Substitutions in a nanobody modelled against a YraN family protein

The target was a YraN family protein from Changpingibacter yushuensis, possibly a single domain of it: MTSKLDHIPAFPVNGSTHEIGAWGESLACKHLEARGFLILDRNWRTRYGELDVVAWSEPDATLIAVEVKTRREGGQVPAVLAISRQKVSRLRSMLGQWLAVHEVRSSALRVDLVAVTVNDAAGWYLEHIEAIA

The starting nanobody, numbered sequentially along the chain like the target, was: QVQLQESGGGLVQAGGSLRLSCAASGRTSILSTMGWFRQAPGKEREFVTAIWLYLDMTNYADSVKGRFTISRDNAKNTAYLQMNSLKPEDTAVYYCAGSRLLGTGFPRVYDYWGQGTQVTVSS

The two are predicted to dock like this:
């Protein structure tokens, strides 16, 4: 049986900022899927910015904008403090625009943060902070 | 909250095998990662392996790849470390550890630790 790409991608040790960010987003999506979320969209852009991941929680019919941040160890602030209230408000507004364009019916909108912290030895950990807005 | 208890350590000759167990009790549903670290005398605690419980995927330190296998039995809330082709440099106290976070390689994010079990590999 051929194994498809159902493993977590290896950390790109010598990767560019773009490669590390893409790796972090892939990790976030694997985490979300394993936790039962449906991924509806990725990297959805407007004139006001980008939604990294748009996810759906079936049990409570909730549409979720998931902001993904990959950062190196030595970040001196907790993950929830690394994103401004202004950014969170913008993400929620953009999620509303996504909902309207795709004509989806949801019971709630939510913004989540997934922060991935990496170290120099290719170690990492993932924090999923739900409902930051 | 979560208690971890290792067992299965002992003395074994180089080239031999040993299987460690780590029984988890308490609020085990909060764990996302279970792993093994080891510490030889005079050295820092080092990462050996981890299993990501809801992804059912594993990660290994380079020094043990191909020789060690982590697995779990969810019904018993127990993780296992099968150690094959043991070398004298594998001699250490082996600690089971648990984290609420998905991850590897960061001892400080593991909130729960067992008391350790000695593994001694003689030449």
């Amino acid at each position: 049986m051929t194994s498809k790409l159902d493993h977590i991608p290896a950390f790109p040790v010598n990767g560019s900022t773009h490669e590390i960010g893409a790796w972090g987003e892939s990790l976030a999506c694997k985490h979300l899927e394993a936790r039962g979320f449906l991924i509806l969209d990725r990297n959805w852009r407007t004139r006001y910015g980008e939604l990294d991941v748009v996810a759906w929680s079936e049990p409570d019919a909730t549409l979720i904008a998931v902001e993904v941040k990959t950062r190196r160890e030595g970040g001196q602030v907790p993950a929830v403090l690394a994103i401004s209230r202004q950014k969170v408000s913008r993400l929620r507004s953009m999620l509303g625009q996504w909902l309207a364009v795709h004509e989806v019916r949801s019971s709630a909108l939510r913004v989540d943060l997934v922060a991935v912290t990496v170290n120099d030895a290719a170690g990492w950990y993932l924090e999923h902070i739900e409902a930051i807005a | 909250q979560v208690q971890l208890q290792e067992s299965g350590g002992g003395l074994v000759q180089a080239g031999g095998s040993l299987r460690l167990s780590c029984a988890a009790s308490g609020r085990t549903s909060i764990l996302s990662t279970m792993g093994w670290f080891r510490q030889a005398p005079g050295k820092e605690r080092e990462f050996v392996t981890a299993i990501w419980l809801y992804l059912d995927m594993t990660n290994y330190a380079d020094s043990v790849k191909g020789r060690f296998t982590i697995s779990r039995d969810n019904a018993k809330n127990t993780a296992y470390l099968q150690m094959n082709s043991l070398k004298p440099e594998d001699t250490a106290v082996y600690y089971c550890a648990g984290s609420r976070l998905l991850g590897t390689g960061f001892p400080r994010v593991y909130d729960y630790w067992g008391q350790g079990t000695q593994v001694t590999v003689s030449s």

All structures and effects described here were computed, and none was measured by experiment.

In step 1, L55F+G103D probably made binding much weaker than that of the starting design, the first reference. Binder L55 in CDR2 had packed against A34 of a target helix, and G103 in CDR3 had grazed target W124 and Y125. The variant could not be placed reliably, so the added bulk and the added charge could not be judged separately.

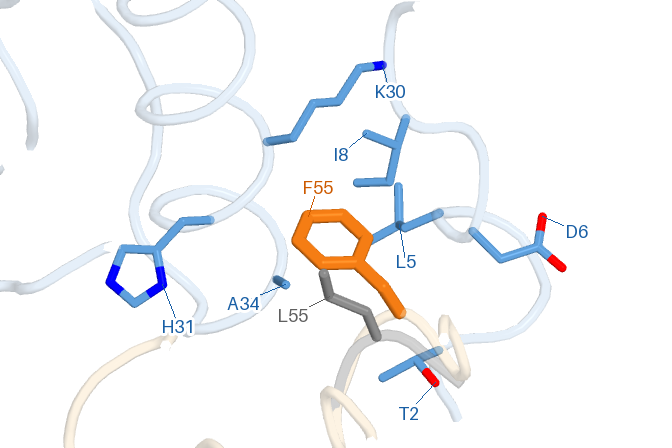
L55F is shown near target I8, K30, H31 and A34, with the old side chain gray, the new one orange and target residues blue. Throughout, dashed lines are the polar contacts of just the one model drawn; the text follows the consensus of the predictions, so the two can differ.

In step 2, G105P rendered the binder far less sticky in the prediction. This CDR3 glycine had only brushed target N119 and G123, and the variant had no dependable pose. Proline restricts the backbone and lacks an amide hydrogen, either of which might have disturbed the loop.

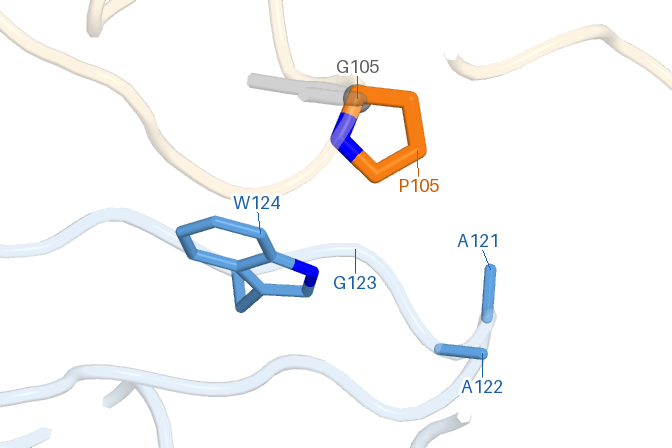
G105P, laid onto the earlier design's pose, is shown beside target A121, A122, G123 and W124.

Introducing F106G in step 3 was expected to weaken binding greatly. The CDR3 phenylalanine had rested against target E73, V118, N119, G123, W124 and Y125. Glycine has no side chain to cover that surface, which plausibly explained why no convincing complex was obtained.

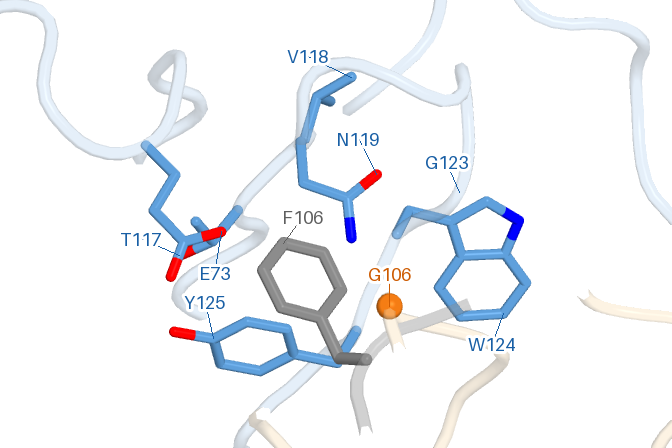
F106G is shown with target E73, T117 to N119 and G123 to Y125.

With L55M in step 4, the target was predicted to be engaged less well than by the reference. Methionine is hydrophobic like leucine but longer and more flexible, and may have fitted less well beside target A34. The pose was too uncertain to confirm this.

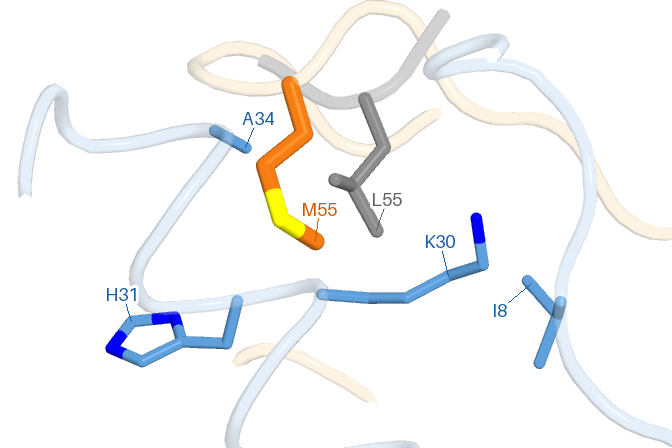
L55M is shown near target I8, K30, H31 and A34.

The S32A+L101I variant of step 5 engaged the target more strongly in the model and became the reference. Binder position 32, in CDR1, made no stable contact as either residue. In CDR3, I101 kept the leucine's packing on target Y125 but not on E127, and binder L55 left target A34. These contacts did not explain the gain, which could not be assigned to either substitution.

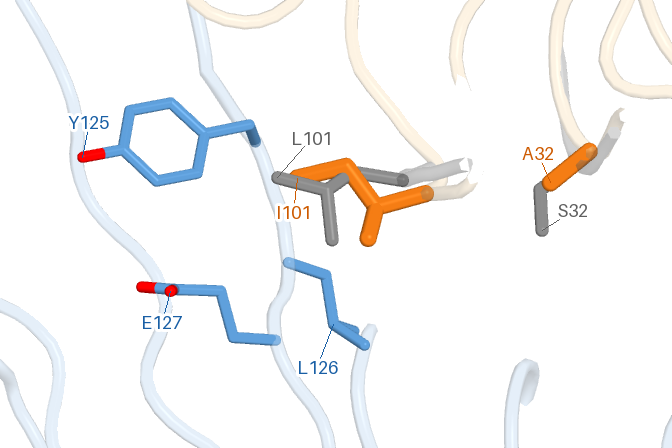
The S32A+L101I variant is shown around target Y125, L126 and E127.

In step 6, the prediction was that the binder would bind better with G103V, and this too was carried forward. The glycine had scarcely reached target W124 and Y125, whereas valine packed against Y125. A small branched hydrocarbon probably suited this aromatic surface, and may also have steadied CDR3 along the target strand.

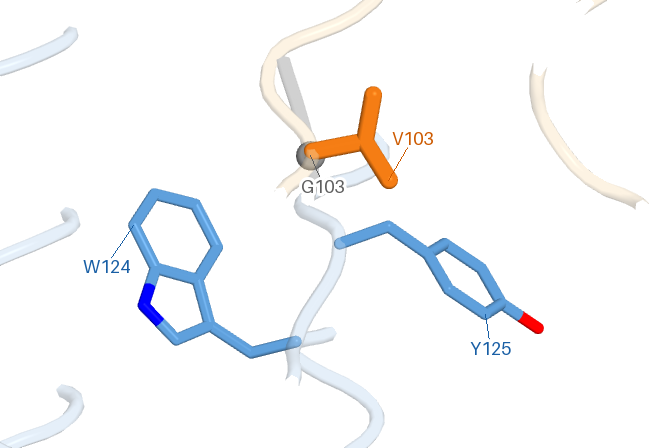
G103V is shown beside target W124 and Y125.

For the R108F variant of step 7, binding probably persisted about unchanged, and the reference was kept. The CDR3 arginine's salt bridge with target E73 gave way to phenylalanine packing on target Y125. Binder T104, G105 and F106 gained contacts with target A122, while G105 lost its hydrogen bond to target N119 and F106 left target T117 and V118. The gains and losses appeared to balance.

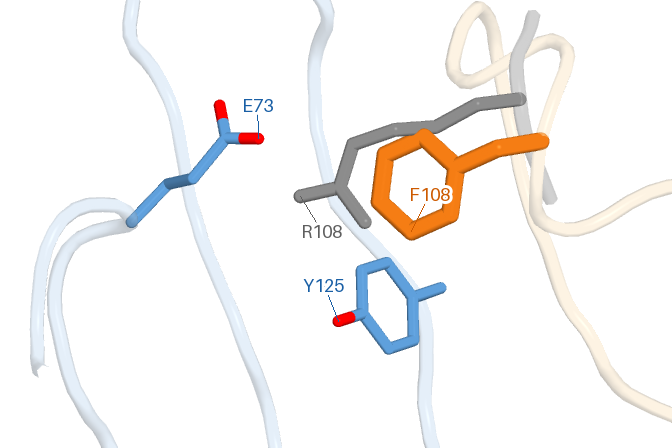
R108F is shown with target E73 and Y125.

In step 8, W52V made the binder less sticky in the model. The CDR2 tryptophan had packed on target I8 and W124, and valine made no lasting contact. Binder Y54 also lost its packing on target H31, and binder L55 its packing on target I8. The short, branched side chain was probably unable to reach the target.

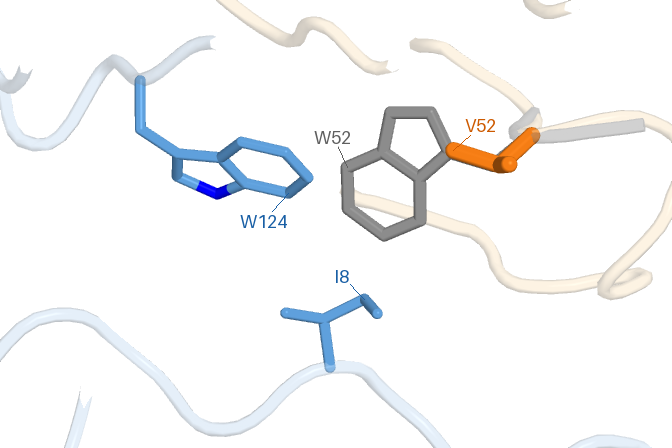
W52V is shown with target I8 and W124.

Adding I51T+F106Y in step 9 was expected to make binding weaker. Binder position 51, in CDR2, had no consistent contact before or after. Y106 formed hydrogen bonds to target E73 and the backbone of target N119, but gave up packing on target T117 and V118, and binder G105 lost its bond to N119. The new polar contacts may not have repaid these losses, although I51T could also have been responsible.

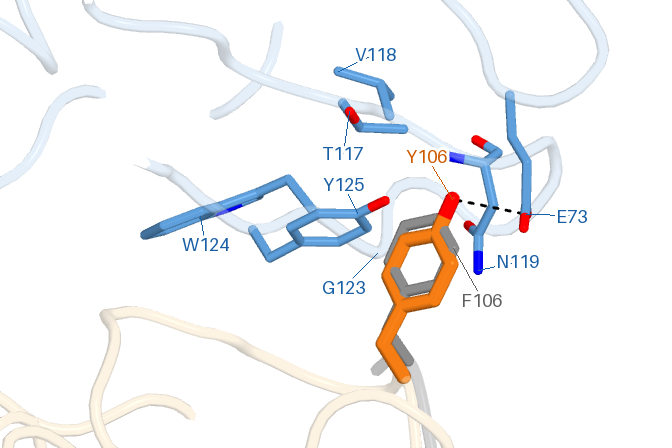
F106Y is shown with target E73, T117 to N119 and G123 to Y125.

With Y54W+D56S in CDR2, step 10, modelled engagement was far worse than for the reference. Binder Y54 had hydrogen-bonded to target H31 and packed on H31, A34 and R35 of the helix, whereas tryptophan retained only R35. Binder D56 had lain against target L5, while serine merely grazed target K4, and binder L55 moved from target I8 to A34. The lost hold on H31 was a plausible cause, but the substitutions were not separated.

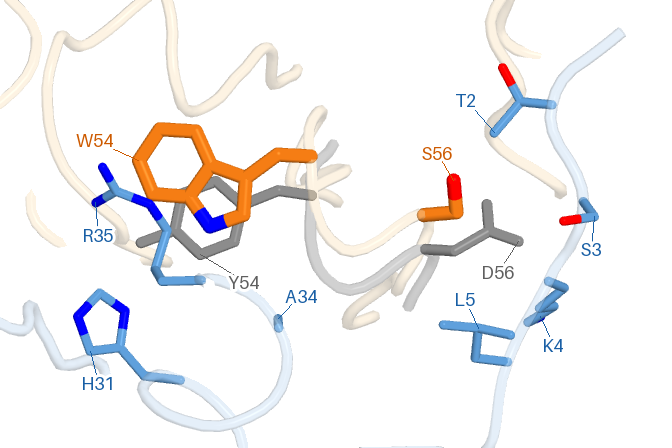
Y54W+D56S is shown with target T2 to L5, H31, A34 and R35.

The Y54L variant of step 11 was computed to engage the target much less strongly than the reference did. Leucine packed only on target A34, without the tyrosine's contacts to H31 and R35. Binder L55 again shifted from target I8 to A34, and binder F106 left target G123. Hydrophobicity alone thus seemed insufficient where tyrosine had supplied both a ring and a hydroxyl.

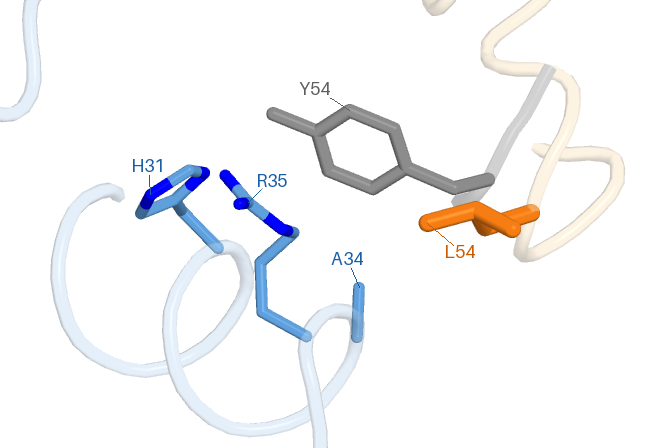
Y54L is shown beside target H31, A34 and R35.

In step 12, T58Q+L102M was predicted to make the binder bind worse. T58 in CDR2 had skimmed target L5, D6 and H7, and glutamine made no regular contact. In CDR3, M102 preserved the leucine's packing on target W124 and its backbone hydrogen bond with target L126. However, binder Y54 lost target H31 and A34, and binder L55 took up A34. The cost may therefore have been indirect, arising from either substitution.

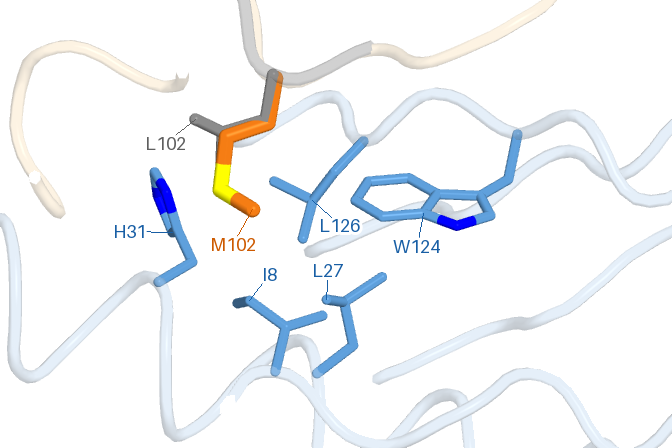
L102M is shown with target I8, L27, H31, W124 and L126.

For Y54G in step 13, binding probably deteriorated sharply. Glycine kept none of the tyrosine's contacts with target H31, A34 and R35. Binder W52 reached target L27 and binder L55 exchanged target I8 for A34, apparently without compensating. Like the tryptophan and leucine variants, this one suggested a specific need for tyrosine against the helix.

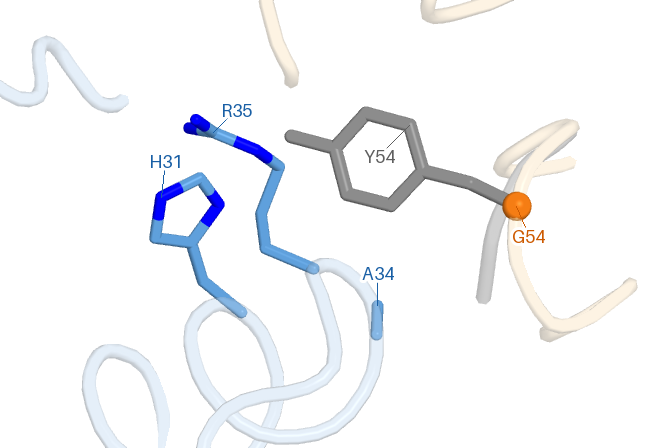
Y54G is shown beside target H31, A34 and R35.

In step 14, T58N left the binder about as sticky as before in the prediction, and the reference stood. Asparagine gave up the threonine's marginal contact with target L5, D6 and H7, which suggested that this contact had contributed little.

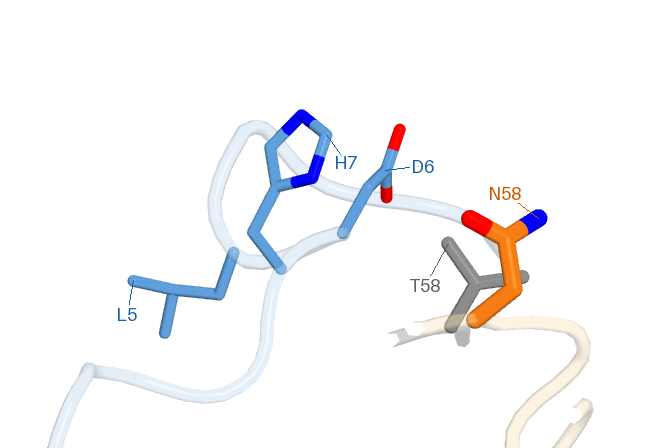
T58N is shown near target L5, D6 and H7.

Introducing L102W in step 15 was expected to weaken binding substantially. Tryptophan kept the packing on target W124 and the backbone bond with target L126, and also reached target I8, K30, H31 and A34. Binder Y54, however, lost its hydrogen bond and packing with H31, and binder L55 moved from I8 to A34. The large ring probably crowded the tyrosine away from its partner.

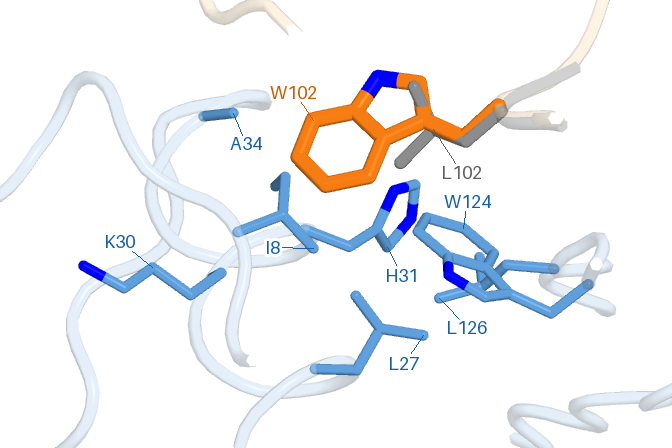
L102W is shown with target I8, L27, K30, H31, A34, W124 and L126.

With I51L+L55F in step 16, the target was predicted to be engaged far less well. Binder position 51 still made no steady contact. F55 added target K30 and A34 to the leucine's contact with I8, but binder Y54 lost target H31 and A34. The phenyl ring may have competed with its neighbour for the helix, although L55F was never tested alone.

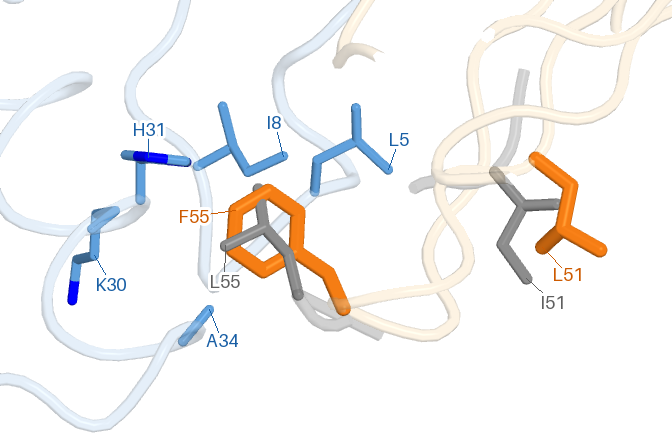
I51L+L55F is shown with target L5, I8, K30, H31 and A34.

The D56T variant of step 17 engaged the target less strongly in the model. Threonine lost the aspartate's packing on target L5. In CDR3, binder residues 104 to 106 gained contacts with target A122 at the expense of those with T117, V118 and N119. A similar shift had accompanied R108F without net cost, so the lost L5 contact or the removed charge was the likelier cause.

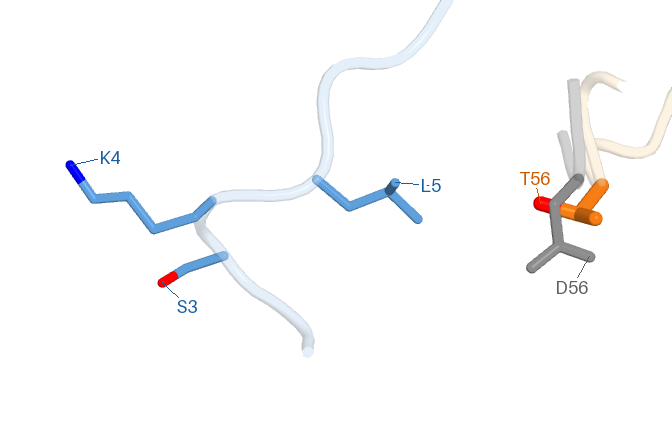
D56T is shown near target S3, K4 and L5.

In step 18, the prediction was that the binder would bind far better with W52Q, which became the reference. Glutamine gave up the tryptophan's contact with target I8 but still packed on target W124, and binder M57 now packed on W124 too. Longer than valine and slimmer than tryptophan, glutamine may have reached the target's ring while leaving room for the methionine.

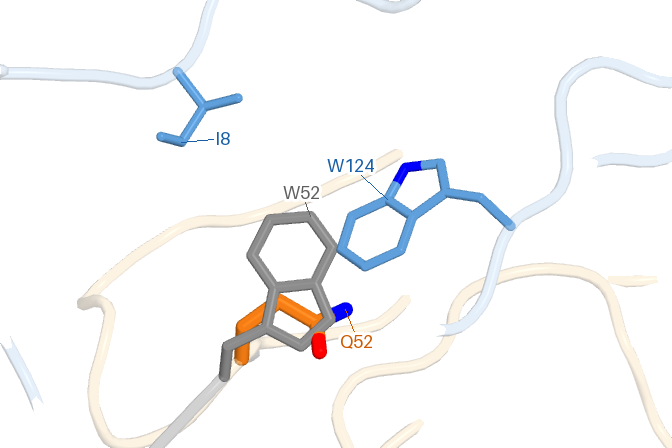
W52Q is shown with target I8 and W124.

The best design overall carried S32A+W52Q+L101I+G103V, had a confidently modelled interface, and was predicted to bind far better than the starting nanobody. Its sequence was: QVQLQESGGGLVQAGGSLRLSCAASGRTSILATMGWFRQAPGKEREFVTAIQLYLDMTNYADSVKGRFTISRDNAKNTAYLQMNSLKPEDTAVYYCAGSRILVTGFPRVYDYWGQGTQVTVSS

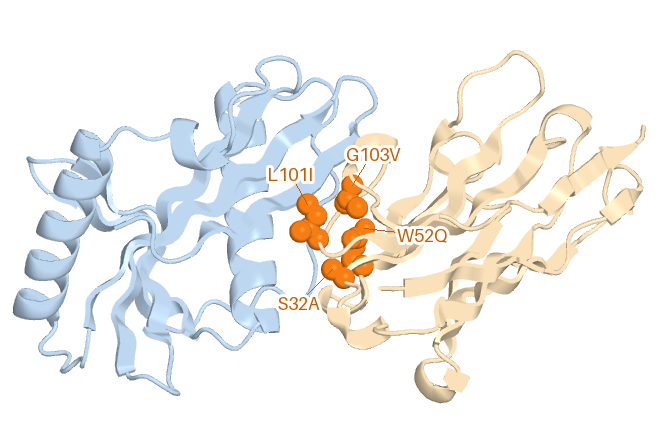
The whole final complex is shown with the target pale blue, the binder pale orange and the side chains that differ from the start as orange spheres.

Taken together, the predictions favored a CDR3 lying along the target strand, with binder L102 and T104 forming backbone hydrogen bonds to target L126 and W124. They favored aliphatic side chains at binder positions 101, 103 and 109 against target Y125, leucine at 102 on target W124, glycine at 105, and phenylalanine at 106 across target E73, T117 to N119 and G123 to Y125. Binder position 108 accepted either arginine paired with target E73 or phenylalanine on target Y125.

In CDR2, the predictions favored tyrosine at binder position 54, hydrogen-bonded to target H31 and packed along the helix. They also favored glutamine at 52 sharing target W124 with binder M57, leucine at 55 and aspartate at 56, while position 58 tolerated asparagine. They argued against valine at 52, proline at 105, removal of the ring at 106 and every tested replacement of Y54. Extra bulk at 102, and possibly at 55, was also disfavored, since it added contacts but coincided with the loss of binder Y54's hold on target H31.